Target, a DUF927 domain-containing protein from Enterobacterales (possibly a single domain of it): MKKTKPAPTTTNVETQNDNCILTGEAEKINPHSTGLLHWEMTEYTDGERGLRITANDSGGLFSREWIALSAIKTVLKTHETGDFTSTALRPLFASASRNNAGFLAAILRSADICLTEEGAAGAFSHHCYPDWEKRLEKLLTLSPAA

Starting minibinder, 93 residues: MLVFIITAGPLPPNREEILRKFRRMGRMNLSDVDFGIPVKAKVRVEDDYVTVELDLLGQPVSNREAFRMLDRLLKEFGLDELDLEFDVYFVPN

Co-folded model of the target and the binder:
């Protein structure tokens, strides 16, 4: 019998989400995968916002976990001075599904989020824009869609 | 049927190691890998990715079990800590 482990959870998977701020698409980084990813950004009570994957056009698996923008900020802050791979994003997911991190990396590079860009080593390498924190602040202050 | 697409990233220090391991996967009978359930496996090796098709032989497999099976495959070939990209999906038989 093991004690429960609430501590590292930054997601709020039980929350009914009525405050959609933005939806969008992302091109997959893996050239051997087909179709687009679909995502949404939503706002919790108390103004916390997050991202989640909502669809994968290929029919491939993904986690519907809600990932807080504050948690994403923490990871990007740790890696903001250099290139990183999608492995850096794995701790954001409670699910152990290996494809989630790469999909989130694609979303972070997508035109409507645009916190990261392709790194020096190619498509699977990522680098934060120099002004990524200002970009994130804009996302945190977007008006909900009407 | 469960399908894994496993793609090597372009990063230099590990890329050649990954490609060697992909070629080794292509030379082995992946049905002998301990996926936790019996399966019939096919592998197709390309220049920078592999496609692994697992006939599940009518056994129900959840999404969590599918990712556990991927993890077992990666560990068998020493790929589990390398920078790779994945897509995972079910297709009708």
């Amino acid at each position: 019998m093991k004690k429960t482990k609430p501590a590292p959870t930054t997601t709020n998977v039980e929350t009914q989400n009525d405050n959609c701020i933005l939806t969008g698409e992302a091109e997959k980084i893996n050239p051997h995968s087909t179709g687009l990813l679909h995502w949404e950004m939503t706002e919790y009570t108390d103004g916390e916002r997050g991202l989640r994957i909502t669809a994968n056009d290929s029919g491939g698996l993904f986690s519907r976990e809600w990932i807080a923008l504050s948690a994403i900020k923490t990871v990007l802050k740790t890696h903001e001075t250099g290139d990183f791979t999608s492995t850096a994003l794995r701790p954001l997911f409670a699910s152990a599904s290996r494809n989630n991190a790469g999909f989130l990396a694609a979303i972070l590079r997508s035109a409507d989020i645009c916190l990261t860009e392709e790194g020096a080593a190619g498509a699977f390498s990522h680098h934060c824009y120099p002004d990524w924190e200002k970009r994130l602040e804009k996302l945190l202050t977007l008006s909900p869609a009407a | 049927m469960l399908v894994f697409i496993i793609t090597a990233g372009p990063l230099p220090p590990n890329r050649e190691e990954i490609l060697r391991k992909f070629r080794r996967m292509g030379r082995m009978n992946l049905s002998d890998v301990d996926f936790g359930i019996p399966v019939k496996a096919k592998v197709r090796v390309e220049d920078d990715y592999v496609t692994v098709e697992l006939d599940l032989l009518g056994q129900p497999v959840s999404n969590r079990e599918a990712f556990r099976m991927l993890d077992r495959l990666l560990k068998e070939f020493g790929l589990d800590e390398l920078d790779l990209e994945f897509d995972v999906y079910f297709v009708p038989n």

The site comprised target helix residues S86, T87, R90, N99 and G102, and loop residues including N30, H32, S33, G60, L61, T85, S97, R98 and F124. Binder strand 4 ran across it, pairing its backbone with target L61 through V88. Binder helix 2 faced target L61 and S97 to N99, while strand 1 and the following loop approached target H32 and F124. All structures and outcomes here were computed and reflect a model's view of the interface, not an experiment. Each trial mutated the best binder so far, the incumbent, and was compared with it.

In trial 1, the sequence containing F22A was predicted to bind more loosely. F22, in helix 1, had no consistent target contact, and the variant could not be placed reliably. Removing the ring may have weakened the binder's own fold.

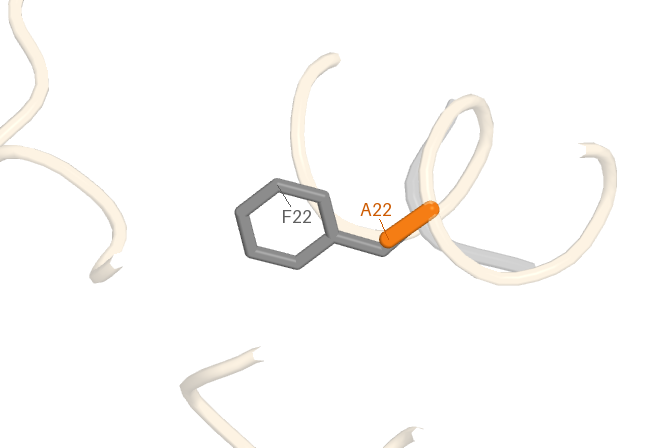
F22A, with no target residue near enough to draw; close-ups show old side chains in gray, new ones in orange and target residues in blue. Here and below, any dashes link polar atoms that lie close in one sampled model; the text counts only contacts that most of the models share.

In trial 2, Y89F was expected to bring no real change in binding. Either ring at this strand 4 position lay against target G60, suggesting that the hydroxyl was dispensable.

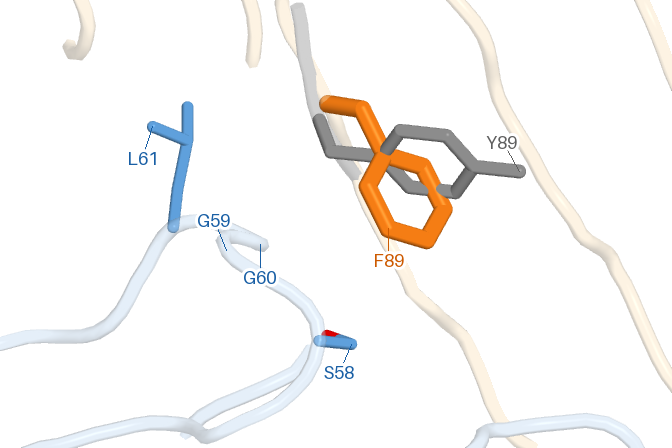
Y89F beside target S58, G59, G60 and L61.

In trial 3, L74F+E85F+F86Y severely compromised predicted binding. L74, in helix 2, had rested on target R98. In strand 4, E85 had hydrogen-bonded to target S86 and touched F124, while F86 had contacted target R98 and N99. No reliable complex emerged, and the three effects could not be separated.

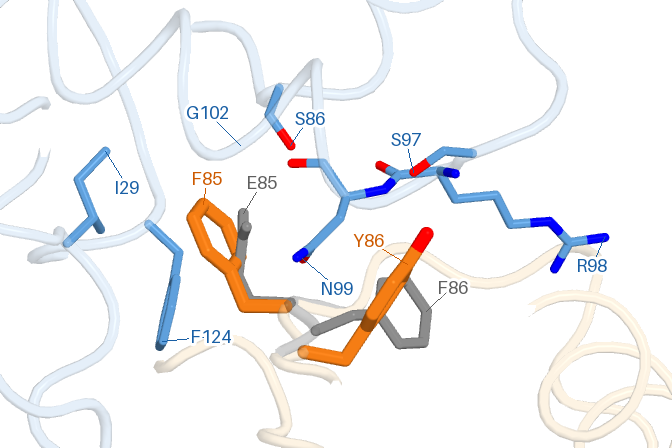
E85F+F86Y near target S86, R98, N99 and F124.

In trial 4, the computed affinity of the A8S+Y49T+L74Y variant declined sharply. A8, in strand 1, had only grazed target F124, whereas Y49, in strand 3, had leaned on target H32 and L74 on target R98. With the binding mode uncertain, no single mutation could be blamed.

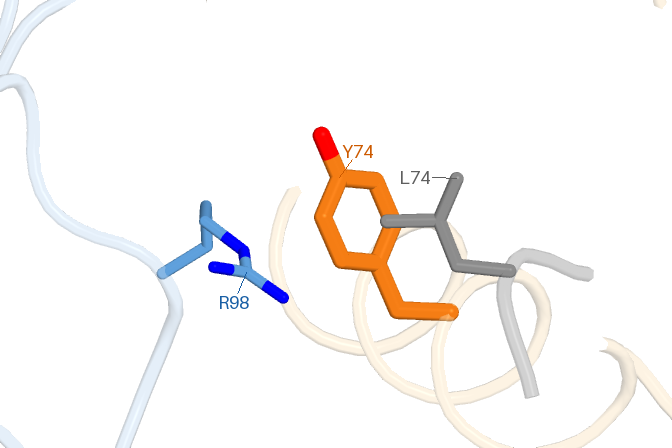
L74Y beside target R98.

In trial 5, L74F alone gave much weaker predicted binding than the incumbent. The leucine's contact with target R98 gave way to an unresolved pose. An aromatic ring was probably too bulky here, which could also account for trials 3 and 4.

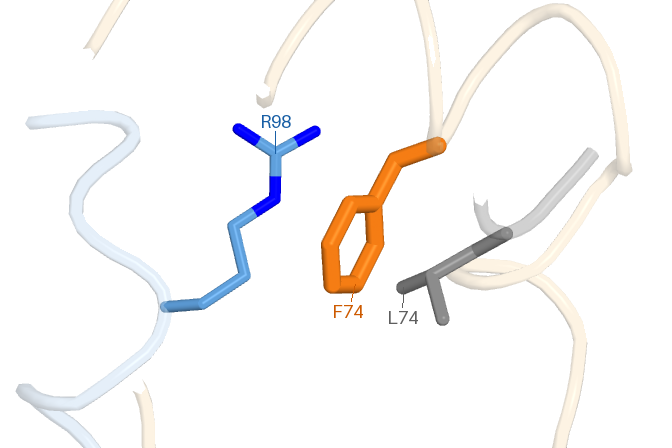
L74F beside target R98.

In trial 6, N63D+D80S+F90W appeared to hurt modelled binding. Positions 63 (helix 2) and 90 (strand 4) both stayed against target L61, but loop position 80 lost its backbone hydrogen bond to target R98. That loss was one possible cause, although contacts with target H32 and N99 also shifted.

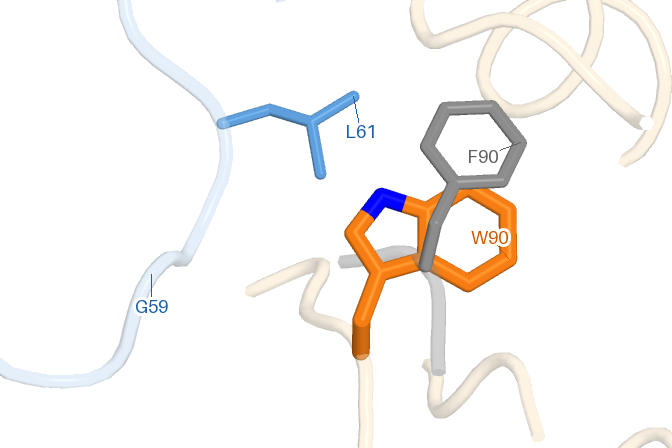
F90W near target G59 and L61.

In trial 7, the sequence containing P10T was predicted to bind less tightly. The loop proline had sat on target F124, and threonine reached both that residue and target A121. This wider contact did not explain the decline; proline's rigidity may have helped shape the loop.

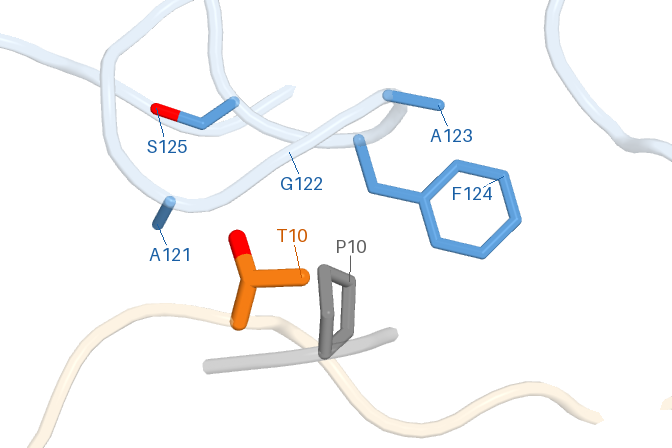
P10T beside target A121, F124 and S125.

In trial 8, D48V+F67L+E85A was expected to cause a large loss of binding. The mutations removed side chains that had hydrogen-bonded to target H32 (loop residue D48) and target S86 (E85), and shrank helix 2 residue F67, which had contacted target L61, S97 and N99. The variant had no dependable pose from which to apportion the damage.

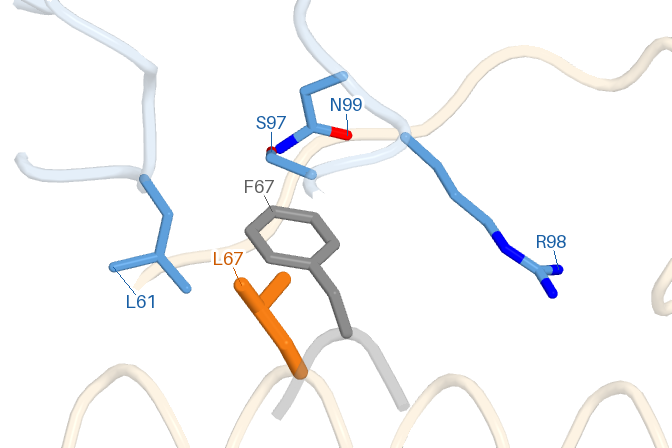
F67L near target L61, S97, R98 and N99.

In trial 9, L70E left predicted binding essentially untouched. The helix 2 leucine had lain along target R98, while glutamate only brushed target R98 and N99. No new salt bridge formed, so acidity near the arginine was apparently not enough.

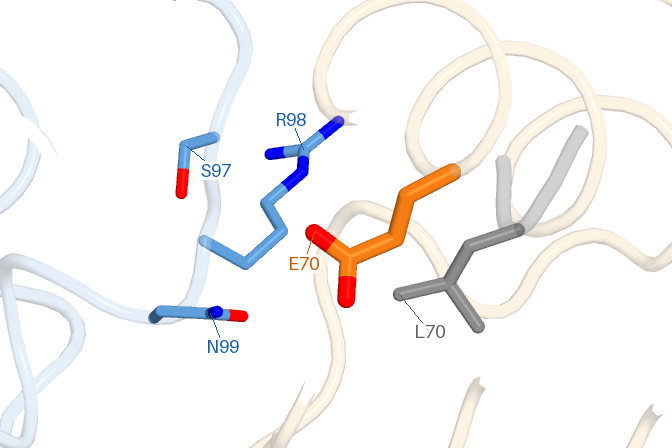
L70E near target S97, R98 and N99.

In trial 10, the computed affinity of the Y89E variant fell steeply. Tyrosine had covered target G60, and with glutamate the binder found no convincing placement. Since phenylalanine had been tolerated, the exposed glycine backbone probably suited a flat ring better than a carboxylate.

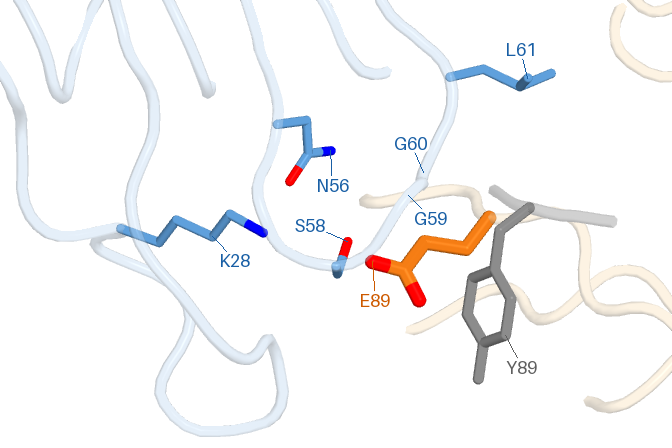
Y89E, laid onto the earlier design's pose, near target G59, G60 and L61.

In trial 11, G9R+F67N+D80V was predicted to bind far more weakly than the incumbent. Loop residue G9 had scarcely reached target F124, F67 had spanned target L61, S97 and N99, and the D80 backbone had bonded to target R98. The resulting complex was too uncertain to interpret.

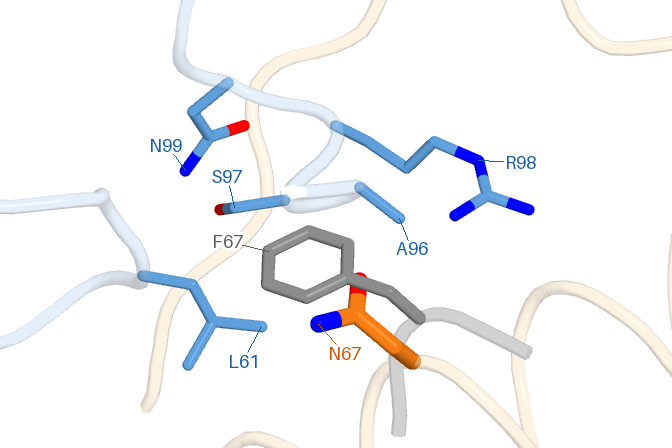
F67N near target L61, S97, R98 and N99.

In trial 12, A8P seemed to make little difference to modelled binding. Position 8 lost its marginal contact with target F124. Binder T7 and D48 gave up hydrogen bonds to target N30 and H32, while I5 gained contact with target H32 and P10 with target T85 and S125. This edge of the interface appeared able to rearrange at little cost.

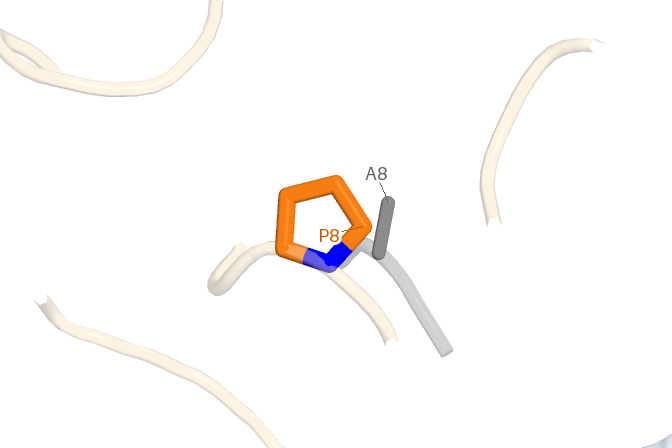
A8P, with no target residue close enough to be shown.

In trial 13, the sequence containing D80S was predicted to bind more loosely. D80 had reached target R98 through its backbone, and the variant could not be positioned with confidence. Aspartate may have shaped the loop or complemented the arginine's charge, consistent with trial 6.

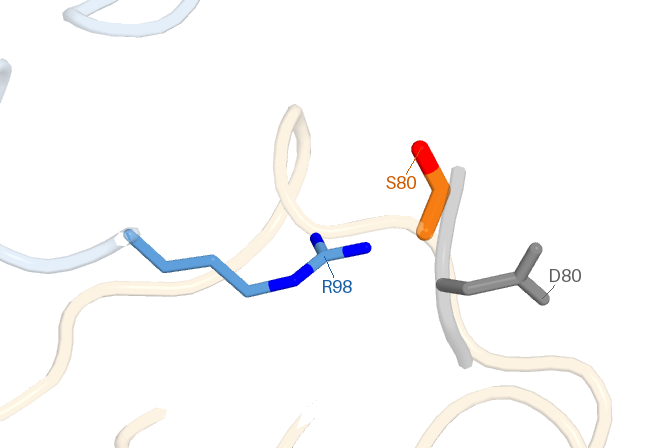
D80S, laid onto the earlier design's pose, beside target R98.

In trial 14, F67E was expected to improve binding, and it became the incumbent. Glutamate kept the ring's contacts with target L61 and S97, dropped that with N99 and added a hydrogen bond to S97. The binder's V88 backbone also bonded to target N99, and the strand 1 edge shifted much as in trial 12. A long acid plausibly suited this polar patch beside target R98. Leucine and the shorter asparagine had been tried only alongside other mutations.

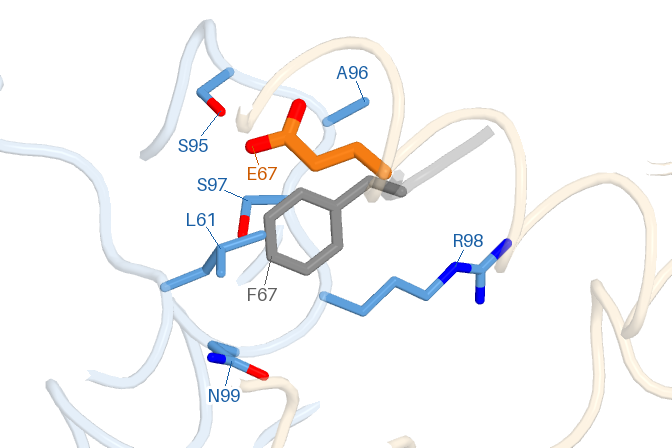
F67E near target L61, S97, R98 and N99.

In trial 15, adding F86I compromised predicted binding. Isoleucine still met target R98, but binder V88 lost its contact and backbone hydrogen bond with target N99. New polar contacts with target K28 and N30 evidently did not compensate. The ring may have seated strand 4 better than a branched side chain.

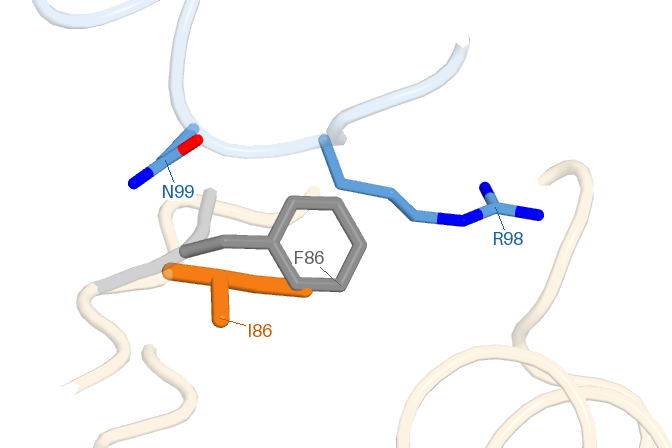
F86I beside target R98 and N99.

In trial 16, the computed affinity of the T7I+F86H+Y89F variant dropped greatly. Position 7, in strand 1, stayed on target F124 and position 86 on target R98, while ring 89 moved from the fringe of target G59 to L61 onto S33. Binder E67 lost its hydrogen bond to target S97. The earlier tolerance of Y89F cast suspicion on the other two mutations without isolating either.

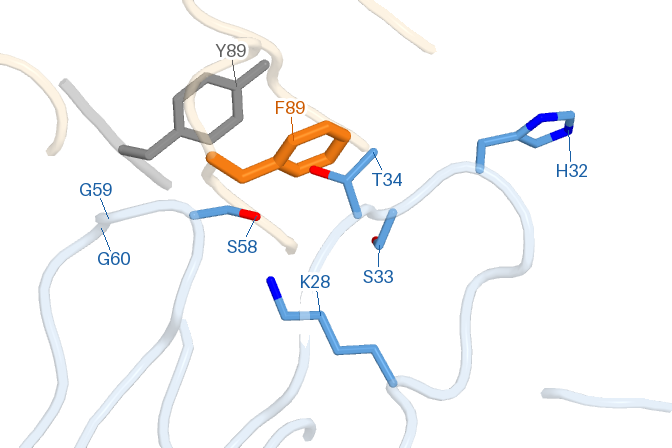
Y89F near target S33, G59 and G60.

In trial 17, E85I gave far weaker predicted binding than the incumbent. Isoleucine contacted target I29, N30 and F124 but could not hydrogen-bond to target S86, and binder V88 again let go of target N99. The glutamate's polar anchor probably mattered more than added nonpolar contact, in keeping with trials 3 and 8.

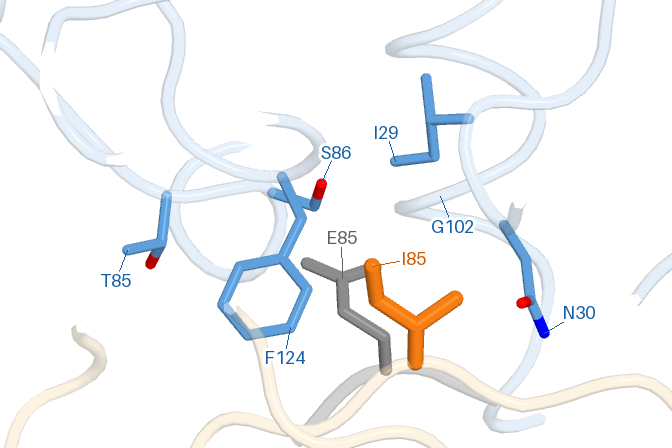
E85I near target I29, N30, S86 and F124.

In trial 18, G9N+L82K+D87N appeared to help modelled binding greatly, and all three joined F67E in the incumbent. Loop positions 9 and 82 had lacked stable contacts. N9 now lay on target T85 and hydrogen-bonded to target T87, which the K82 backbone also bound, while binder D83 released both threonines. In strand 4, N87 kept the aspartate's hydrogen bond to target S33, and in helix 2, E67 gained a salt bridge with target R98. This reorganized polar network likely underlay the gain, but no mutation was tested alone.

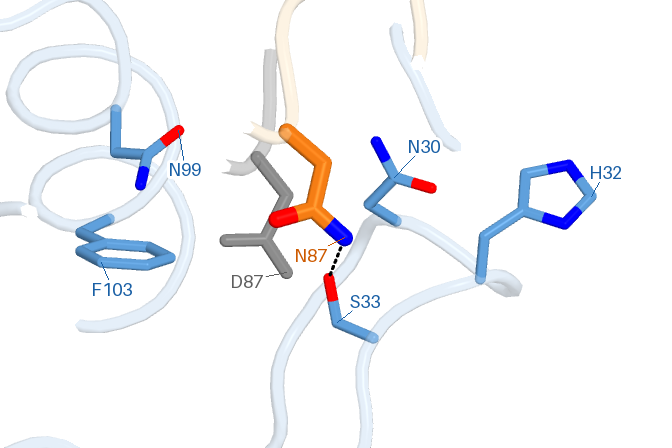
D87N near target N30, H32, S33 and N99.

In trial 19, the sequence containing T7W+N9H+E85V was predicted to bind much more loosely. W7 added contact with target N30, and H9 hydrogen-bonded to target T85 instead of T87. V85 still touched target F124 but lost both hydrogen bonds to target S86, and binder P10 left target F124. The change at position 85 echoed trial 17, although the others may have contributed.

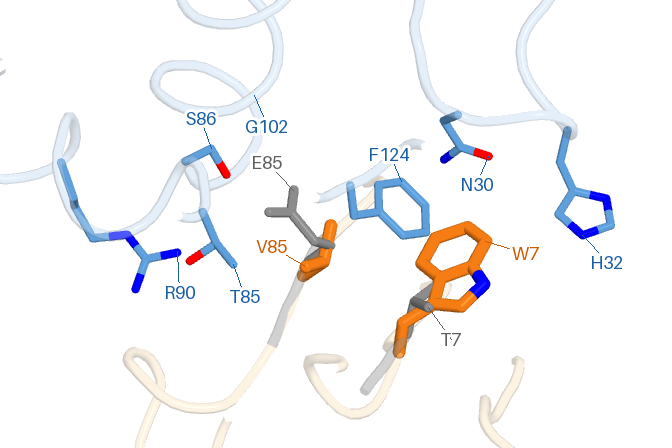
T7W+E85V near target N30, S86 and F124.

The best design overall was that of trial 18, carrying G9N+F67E+L82K+D87N. It had a confidently modelled interface and far stronger predicted binding than the start.

Final sequence: MLVFIITANPLPPNREEILRKFRRMGRMNLSDVDFGIPVKAKVRVEDDYVTVELDLLGQPVSNREAERMLDRLLKEFGLDEKDLEFNVYFVPN

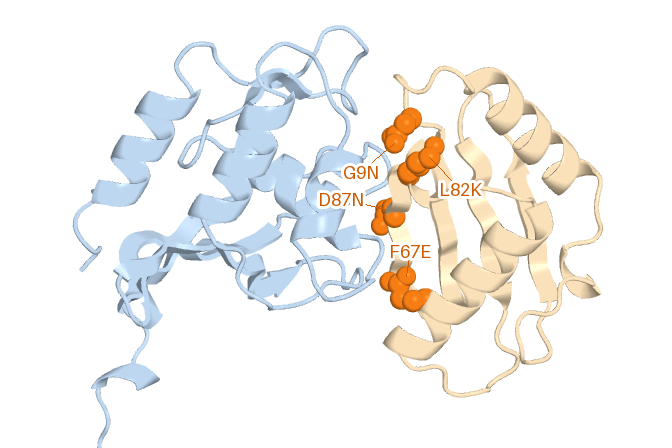
The final complex, with the target in pale blue, the binder in pale orange and side chains that differ from the start as orange spheres.

Overall, the predictions favored a binder whose strand 4 paired with target L61 and held target N99 through the V88 backbone, with glutamate at 85 bonding to target S86, phenylalanine at 86 against target R98 and an aromatic ring at 89. Around target S97 and R98, they favored glutamate at 67 alongside D71 and E81, with leucine retained at 74 and aspartate at 80. N9 and K82 at target T87, together with N87 at target S33, were favored as a set. Proline at 10 and phenylalanine at 22 were also preferred, perhaps for structural reasons, while positions 8 and 70 each tolerated a substitution. The predictions argued most strongly against an aromatic ring at 74, a nonpolar side chain at 85 and an acid at 89.